Biochemist: The target is a protein from prophage PssSM-02 of Gammaproteobacteria: MKATNTAEFISELNAGVFANQIGHALSEVAAGVVDNKKVGTVTLTFTLKQIADSHQVTVNHKLAYKVPTKRGSRSEDTTLDTPMHVGSGGRLTLFPETPHADQMFSRDEGPIHAKS

The starting minibinder is: SLEEERRRRERQYELIKSAYREAQREALEYIEELQERGEIKGVGLSDREFAIIQELIQLARGYFNELAENGSLSEETLEEFLRRIREIMRRLR

A model of the two together, with the target as the first chain:
Amino acid sequence: MKATNTAEFISELNAGVFANQIGHALSEVAAGVVDNKKVGTVTLTFTLKQIADSHQVTVNHKLAYKVPTKRGSRSEDTTLDTPMHVGSGGRLTLFPETPHADQMFSRDEGPIHAKS
Amino acid sequence: SLEEERRRRERQYELIKSAYREAQREALEYIEELQERGEIKGVGLSDREFAIIQELIQLARGYFNELAENGSLSEETLEEFLRRIREIMRRLR
Repeated sequence: MKATNTAEFISELNAGVFANQIGHALSEVAAGVVDNKKVGTVTLTFTLKQIADSHQVTVNHKLAYKVPTKRGSRSEDTTLDTPMHVGSGGRLTLFPETPHADQMFSRDEGPIHAKS
Repeated sequence: SLEEERRRRERQYELIKSAYREAQREALEYIEELQERGEIKGVGLSDREFAIIQELIQLARGYFNELAENGSLSEETLEEFLRRIREIMRRLR
């Protein structure tokens, strides 16, 4: 049983835009720290909520950072949602990890074919 | 048809995933261009870019859901997916 692959998880959030934003934030904070000899922060917050009756979650991902300035700090944040599949052992992936027919189980939701 | 259907589904899965990842790479290159030109300050995306990026994600998820539900997709359906990805990426620019 494998845990979530962290590098892949981060790179899949908002089609990779989140990872790009983290890099930008880290650079801005680092520059502010050196320029002003003050502490800065970069904070990542993930909040997971099940999507209805599925084996999927919405991953709300927040990036917040504080860039120190001469007289204080400058703060920015962004919050976005990325839906993810929850696999065996809680492994998070953007797409279903295995396309085995008996493992994907979308057909167990039933109402779709009954409606069509 | 047991292992053949599984292999067909896996191949279509990989096709959808590959197309999404190519579009993802293009989107990131565009975002980096905006950052380099100073058109994005901080980490913000405009409402427009945000909506288009979300549309890309939802499109790919939708085709994955159809593959999971139906076991396979027709060639016409896969071609339509590719056309719609290209349209989304064209609008992003």

How do they meet?

Structural biologist: Nothing here is measured; structures and binding outcomes alike are computed. On the binder's first helix, Y13, K17 and Y20 cover the target's L94–P96 loop, while Q24 hydrogen-bonds to the backbone of target S11 and A15. The binder's connecting loop rests V43 against target Q21, Y65 and T78. Its second helix reaches target N14, P83 and F95.

Biochemist: Each round is compared with the parent, the best design so far. True or false: E10Q+L28I weakens binding.

Structural biologist: False; predicted binding barely shifts. Binder Q10 only grazes the target, and isoleucine at 28 covers target G16 and V17 as leucine does. A tie leaves the parent in place.

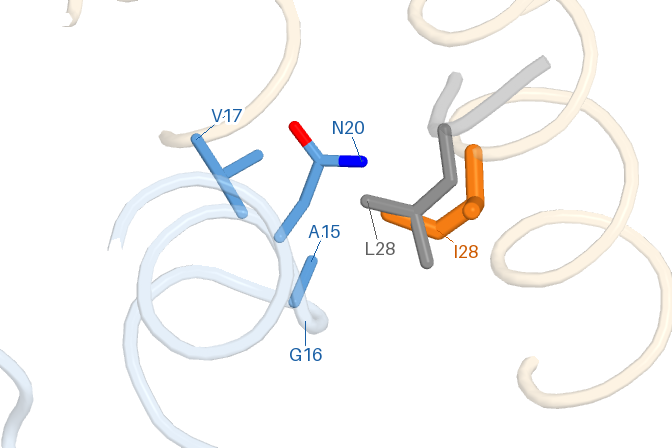
L28I beside target G16 and V17, with the old side chain gray, the new one orange and target residues blue. Only one of the repeated predictions is pictured each time, with dashes for its possible hydrogen bonds; the text goes by what most predictions agree on, which may be fewer bonds.

Biochemist: What's the verdict on L28M?

Structural biologist: No real change is predicted. Methionine keeps the same contacts and adds target N20, so this position seems to accept various medium-sized hydrophobic side chains.

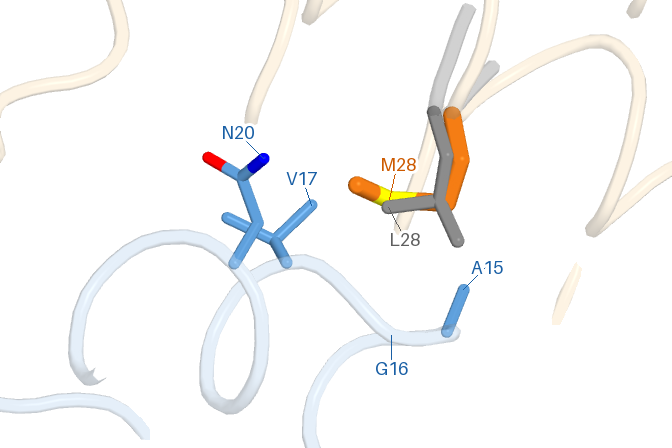
L28M with target G16, V17 and N20.

Biochemist: Which way does binding move with Q54E+F64G?

Structural biologist: Neither way, as modelled. Binder position 54 loses its hydrogen bonds to target N14 and the D81 backbone, and glycine hardly reaches target F95 and P96. New contacts, including binder I16 against target F95, may compensate.

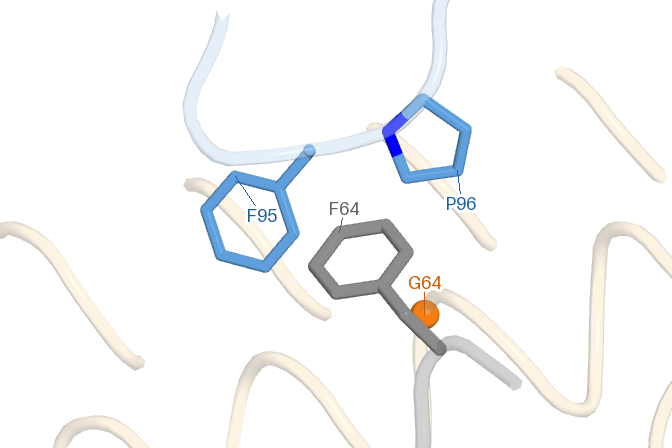
F64G with target F95 and P96.

Biochemist: Would F64R outcompete the parent?

Structural biologist: Plausibly not; they are predicted to be evenly matched. Arginine still lies against target F95, trading the P96 contact for a hydrogen bond to the target's L94 backbone.

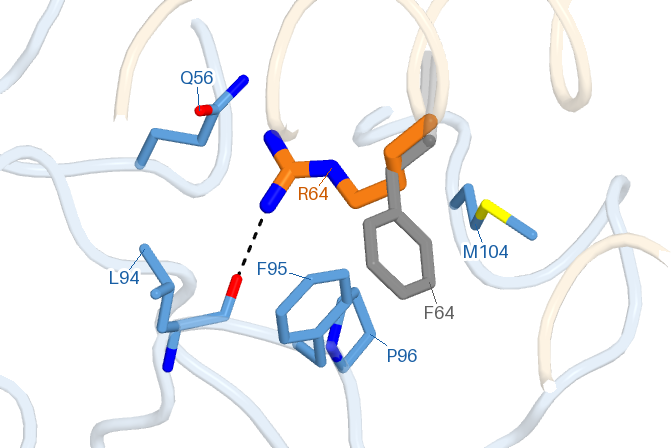
F64R near target L94, F95 and P96.

Biochemist: How does R9F+R61Y fare?

Structural biologist: Better in the prediction, and it becomes the parent. Binder R9 only skims the target, whereas F9 settles against target A101 and F105. Binder Y61 preserves arginine's links to target Q56 and P83, spreads onto M84, H85 and L94, and hydrogen-bonds to the M84 backbone. Rings probably suit these largely nonpolar patches, though neither replacement can be credited alone.

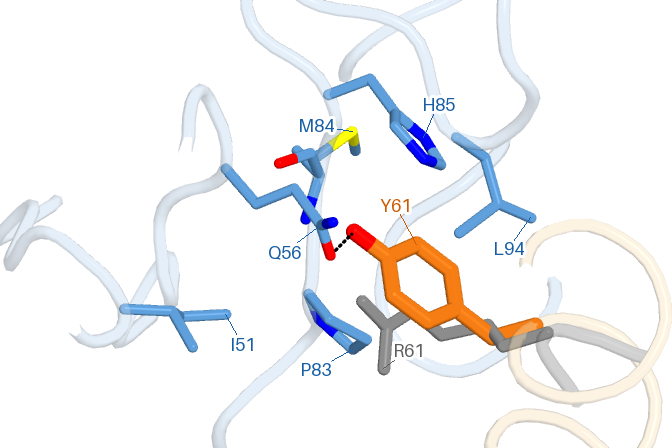
R61Y among target Q56, P83, M84, H85 and L94.

Biochemist: Is F9Y+Y13F predicted to strengthen or weaken binding?

Structural biologist: Neither. Binder Y9 holds the same patch and adds target M104. Without its hydroxyl, binder residue 13 loses the hydrogen bond to the target's P96 backbone but rests on F95 and P96. The rings may matter more than the hydroxyls.

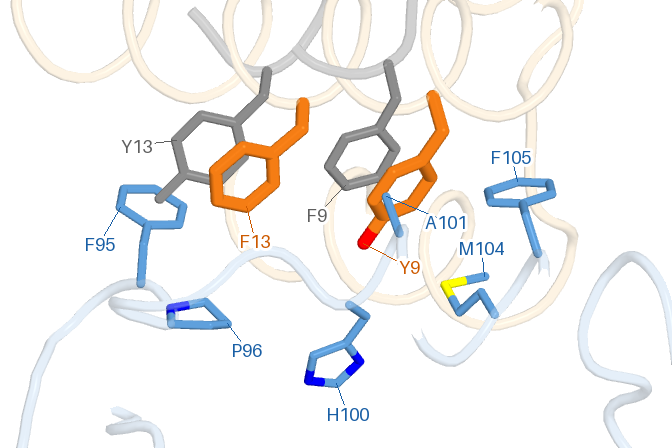
F9Y+Y13F with target F95, P96, A101, M104 and F105.

Biochemist: True or false: Q24M+G42W makes a weaker binder.

Structural biologist: True, it is predicted to be weaker, so the parent stays. Methionine touches target A15 but cannot make glutamine's hydrogen bonds. Tryptophan lies across target V17, N20, Q21 and H24, and its backbone bonds to Q21, while binder Q35 and V43 lose their hydrogen bonds there. Either the missing amide or the added bulk could be responsible.

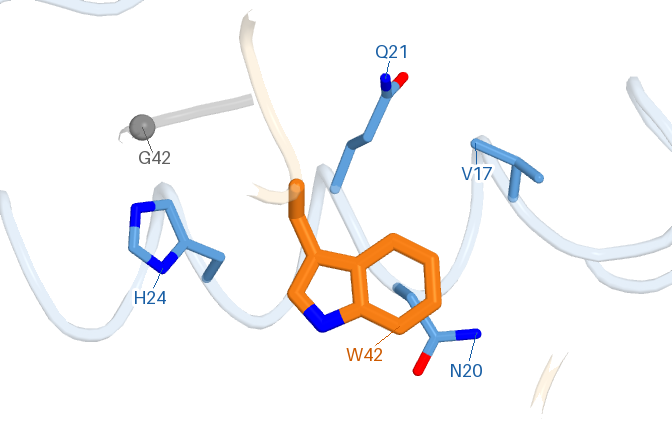
G42W near target V17, N20, Q21 and H24, with the old binder laid onto the new pose.

Biochemist: What's the verdict on Q24N+K41L?

Structural biologist: Very unfavorable: predicted binding is far weaker, and no reliable complex emerges. Binder K41 has no lasting contact to lose, so suspicion falls on position 24, where asparagine may be too short to reach the target backbone. That remains an inference.

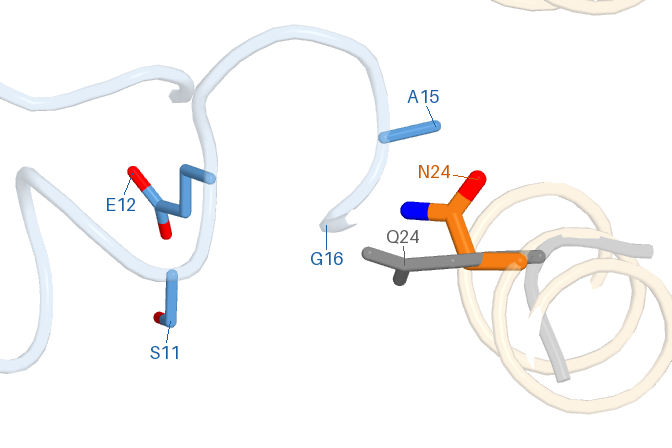
Q24N with target S11, E12, A15 and G16.

Biochemist: In which direction does L2H+Y20E take binding?

Structural biologist: Sharply downward in the prediction, with the binder's placement left uncertain. In the parent, L2 merely brushes target F105, while Y20 lies against target L94 and F95. Replacing that ring with a charge beside hydrophobic residues is the likelier cause.

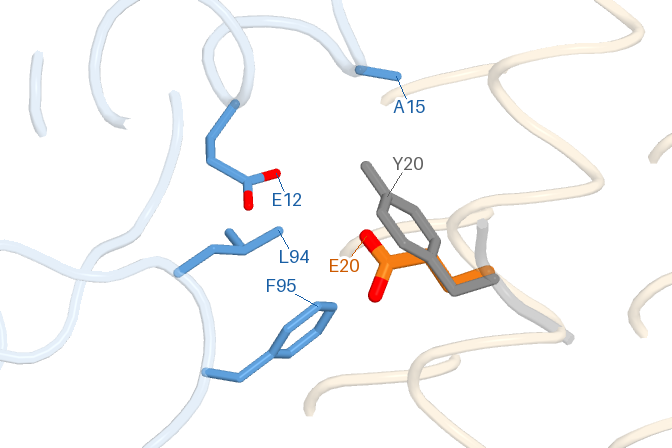
Y20E near target L94 and F95, with the variant laid onto the parent's pose.

Biochemist: Would E32S+Y61L outcompete the parent?

Structural biologist: No, it is expected to lose. Binder position 32 stays marginal beside target N20. Leucine at 61 touches target P83, L94 and F95 but lacks tyrosine's hydrogen bonds, and binder N65 loses its bond to target H85. The cost plausibly arises around position 61.

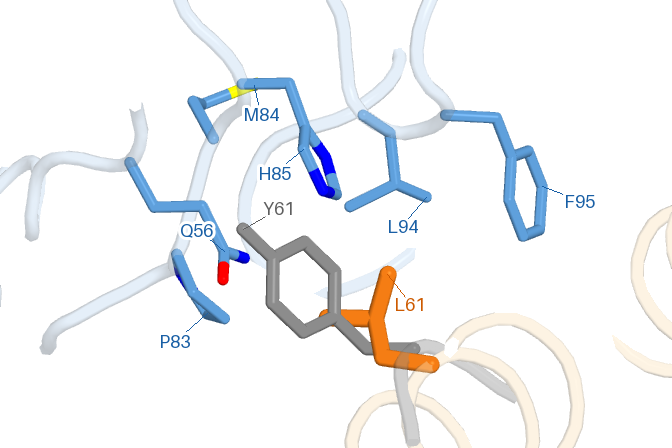
Y61L with target Q56, P83, H85, L94 and F95.

Biochemist: How does L2M+V43Q compare?

Structural biologist: It fares about equally, as computed. Binder M2 makes no lasting contact. Binder Q43 gives up much of valine's packing but retains target T78 and the hydrogen bond to target Q21, which uses the binder's backbone.

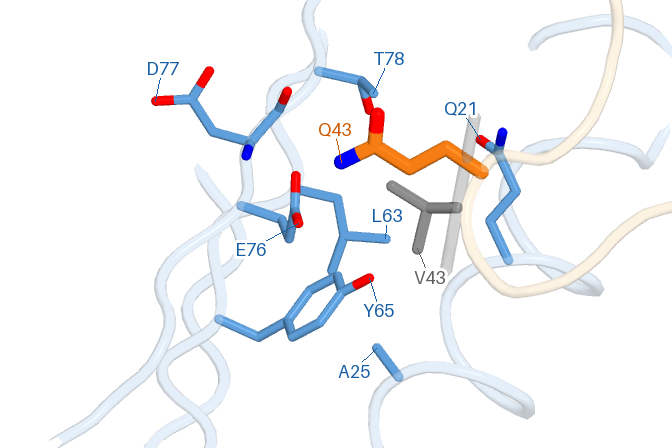
V43Q among target Q21, L63, Y65, E76 and T78.

Biochemist: Does Y61V strengthen or weaken binding?

Structural biologist: Neither; predicted binding stays about the same. Valine keeps only target P83 and L94, while binder A60 regains contact with target F95. So tyrosine's ring and hydrogen bonds look dispensable. Binder N65 keeps its bond to target H85 here, but the contacts don't firmly explain why the leucine variant does worse.

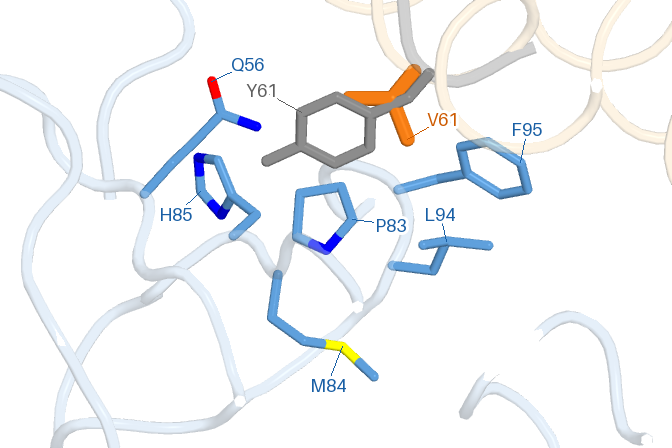
Y61V with target Q56, P83, H85 and L94.

Biochemist: True or false: R6W+Q54N weakens binding.

Structural biologist: False; the prediction hardly moves. Binder position 6 exchanges a salt bridge to target D102 and contact with F105 for packing against M104, G110 and P111. The shorter binder N54 loses glutamine's hydrogen bonds. Gains and losses may cancel, or both may be minor.

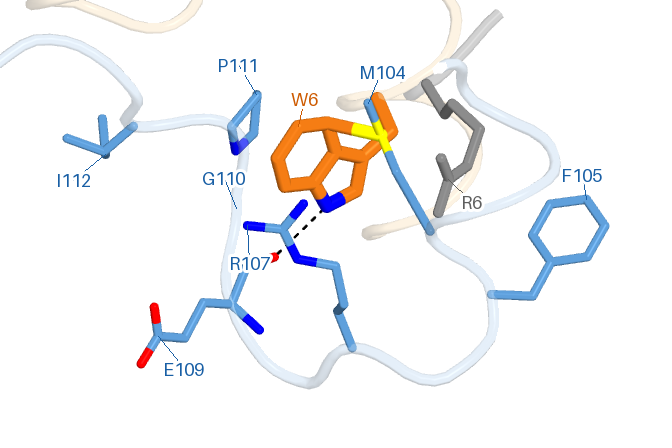
R6W near target M104, F105, G110 and P111.

Biochemist: And the verdict on K17Q+Y20T?

Structural biologist: Very unfavorable, with far weaker predicted binding and no trustworthy bound arrangement. In the parent, both residues lean on target F95, and Y20 also covers target L94. Threonine may be too small to do that. Both variants lacking binder Y20 fall steeply, which implicates it, although neither isolates it.

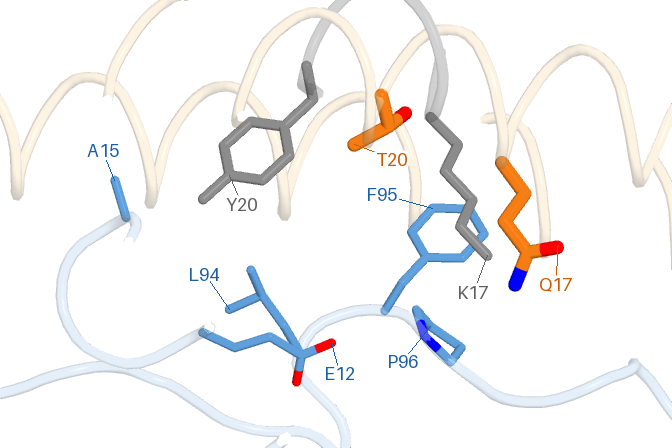
K17Q+Y20T with target E12, A15, L94 and F95.

Biochemist: Which way does G44F+F50N move binding?

Structural biologist: Strongly upward in the prediction, making this the new parent. Binder G44 scarcely reaches target E76, whereas F44 lies across target Q21 and the strand residues L63, Y65, E76, D77 and T78. Binder V43 shifts onto target H24 and A25, losing its bond to Q21. Binder N50 still touches target L80. Filling space that glycine leaves empty is the likely benefit, though the replacements come together.

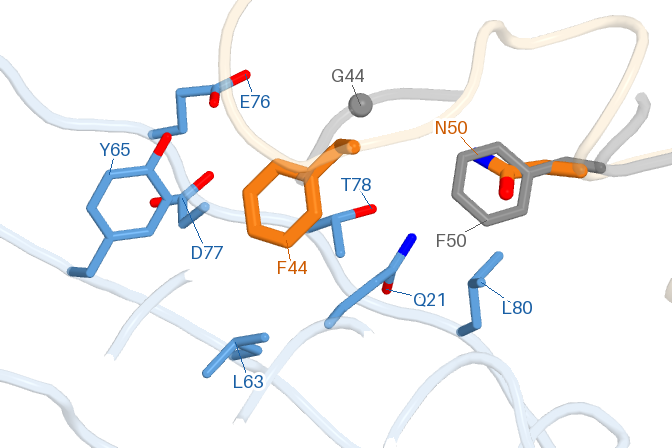
G44F+F50N with target Q21, L63, Y65, E76, T78 and L80.

Biochemist: Would F64M outcompete this parent?

Structural biologist: Yes, it is predicted to, and it is carried forward. Methionine keeps target F95 and P96 and lets go of H85, while binder A60 gains contact with target F95. A flexible chain may fit more snugly than a ring, but the contacts alone don't establish that.

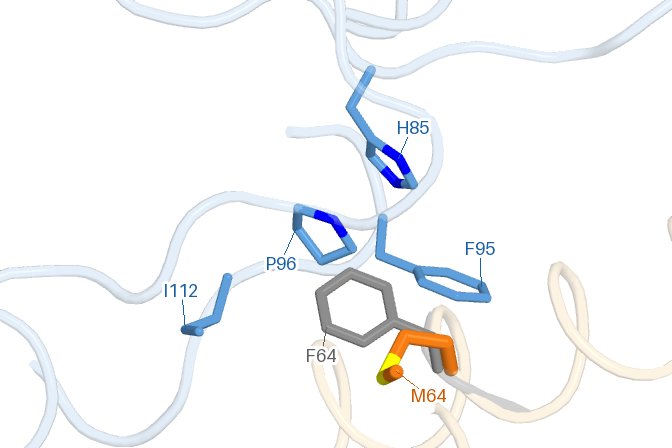
F64M beside target H85, F95 and P96.

Biochemist: How does L2F+E5L fare?

Structural biologist: About equally, as modelled. Binder F2 finds no stable partner, and L5 rests on target F105 as glutamate does. Extra hydrophobicity at this tip appears to add nothing.

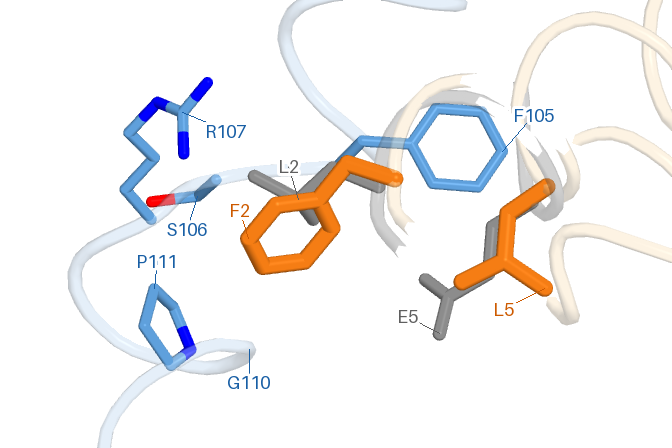
L2F+E5L near target F105 and R107.

Biochemist: Is E5I+M64L predicted to strengthen or weaken binding?

Structural biologist: It is predicted to weaken it. Binder I5 and R6 come away from target F105. Leucine at 64 keeps target F95 but loses P96, while binder A60 parts from target F95 and binder Y61 loses its bond to target Q56. Either replacement could contribute.

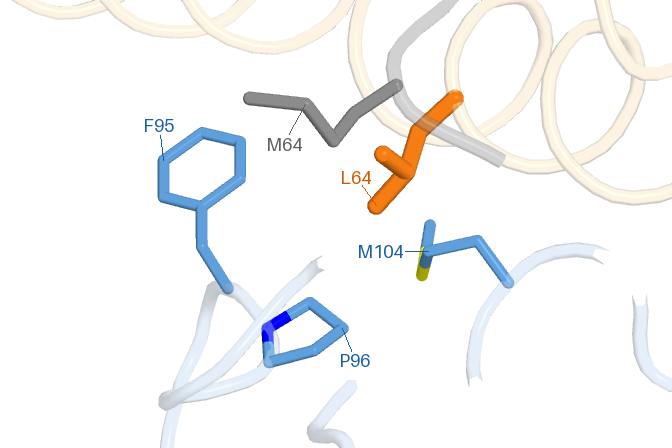
M64L with target F95, P96 and M104.

Biochemist: Which design ranks best overall?

Structural biologist: The one carrying R9F+G44F+F50N+R61Y+F64M, predicted to bind far better than the start, with a confidently modelled interface: SLEEERRRFERQYELIKSAYREAQREALEYIEELQERGEIKGVFLSDRENAIIQELIQLAYGYMNELAENGSLSEETLEEFLRRIREIMRRLR

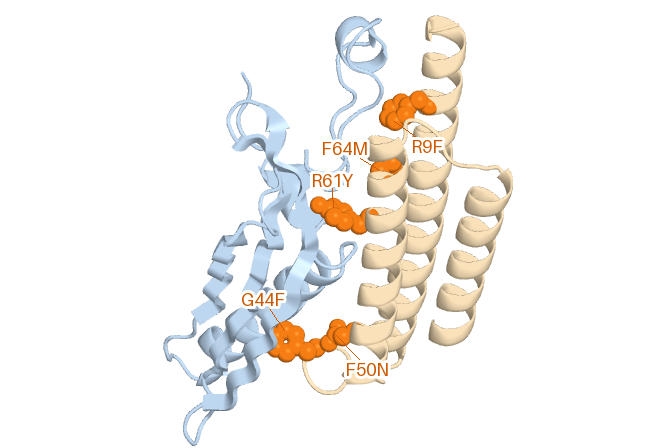
The whole final complex, with the target pale blue, the binder pale orange and side chains that differ from the start as orange spheres.

Biochemist: What does this target want from a binder?

Structural biologist: The predictions favor keeping binder Y20 against target L94 and F95, and binder Q24 bonded to the target backbone at A15. They also favor an aromatic ring at binder 44 against the target's strands, another at binder 9 by target F105, and methionine at binder 64 over target F95 and P96. At binder 61, tyrosine and valine both serve. Of the improvements, only methionine's is isolated from a second replacement.

Binder positions 2, 28, 43 and 54 look tolerant. Judging from paired replacements, the predictions discourage small or charged residues at binder 20 and a shortened or nonpolar side chain at 24. More tentatively, they disfavor tryptophan at binder 42 and leucine at 61 or 64.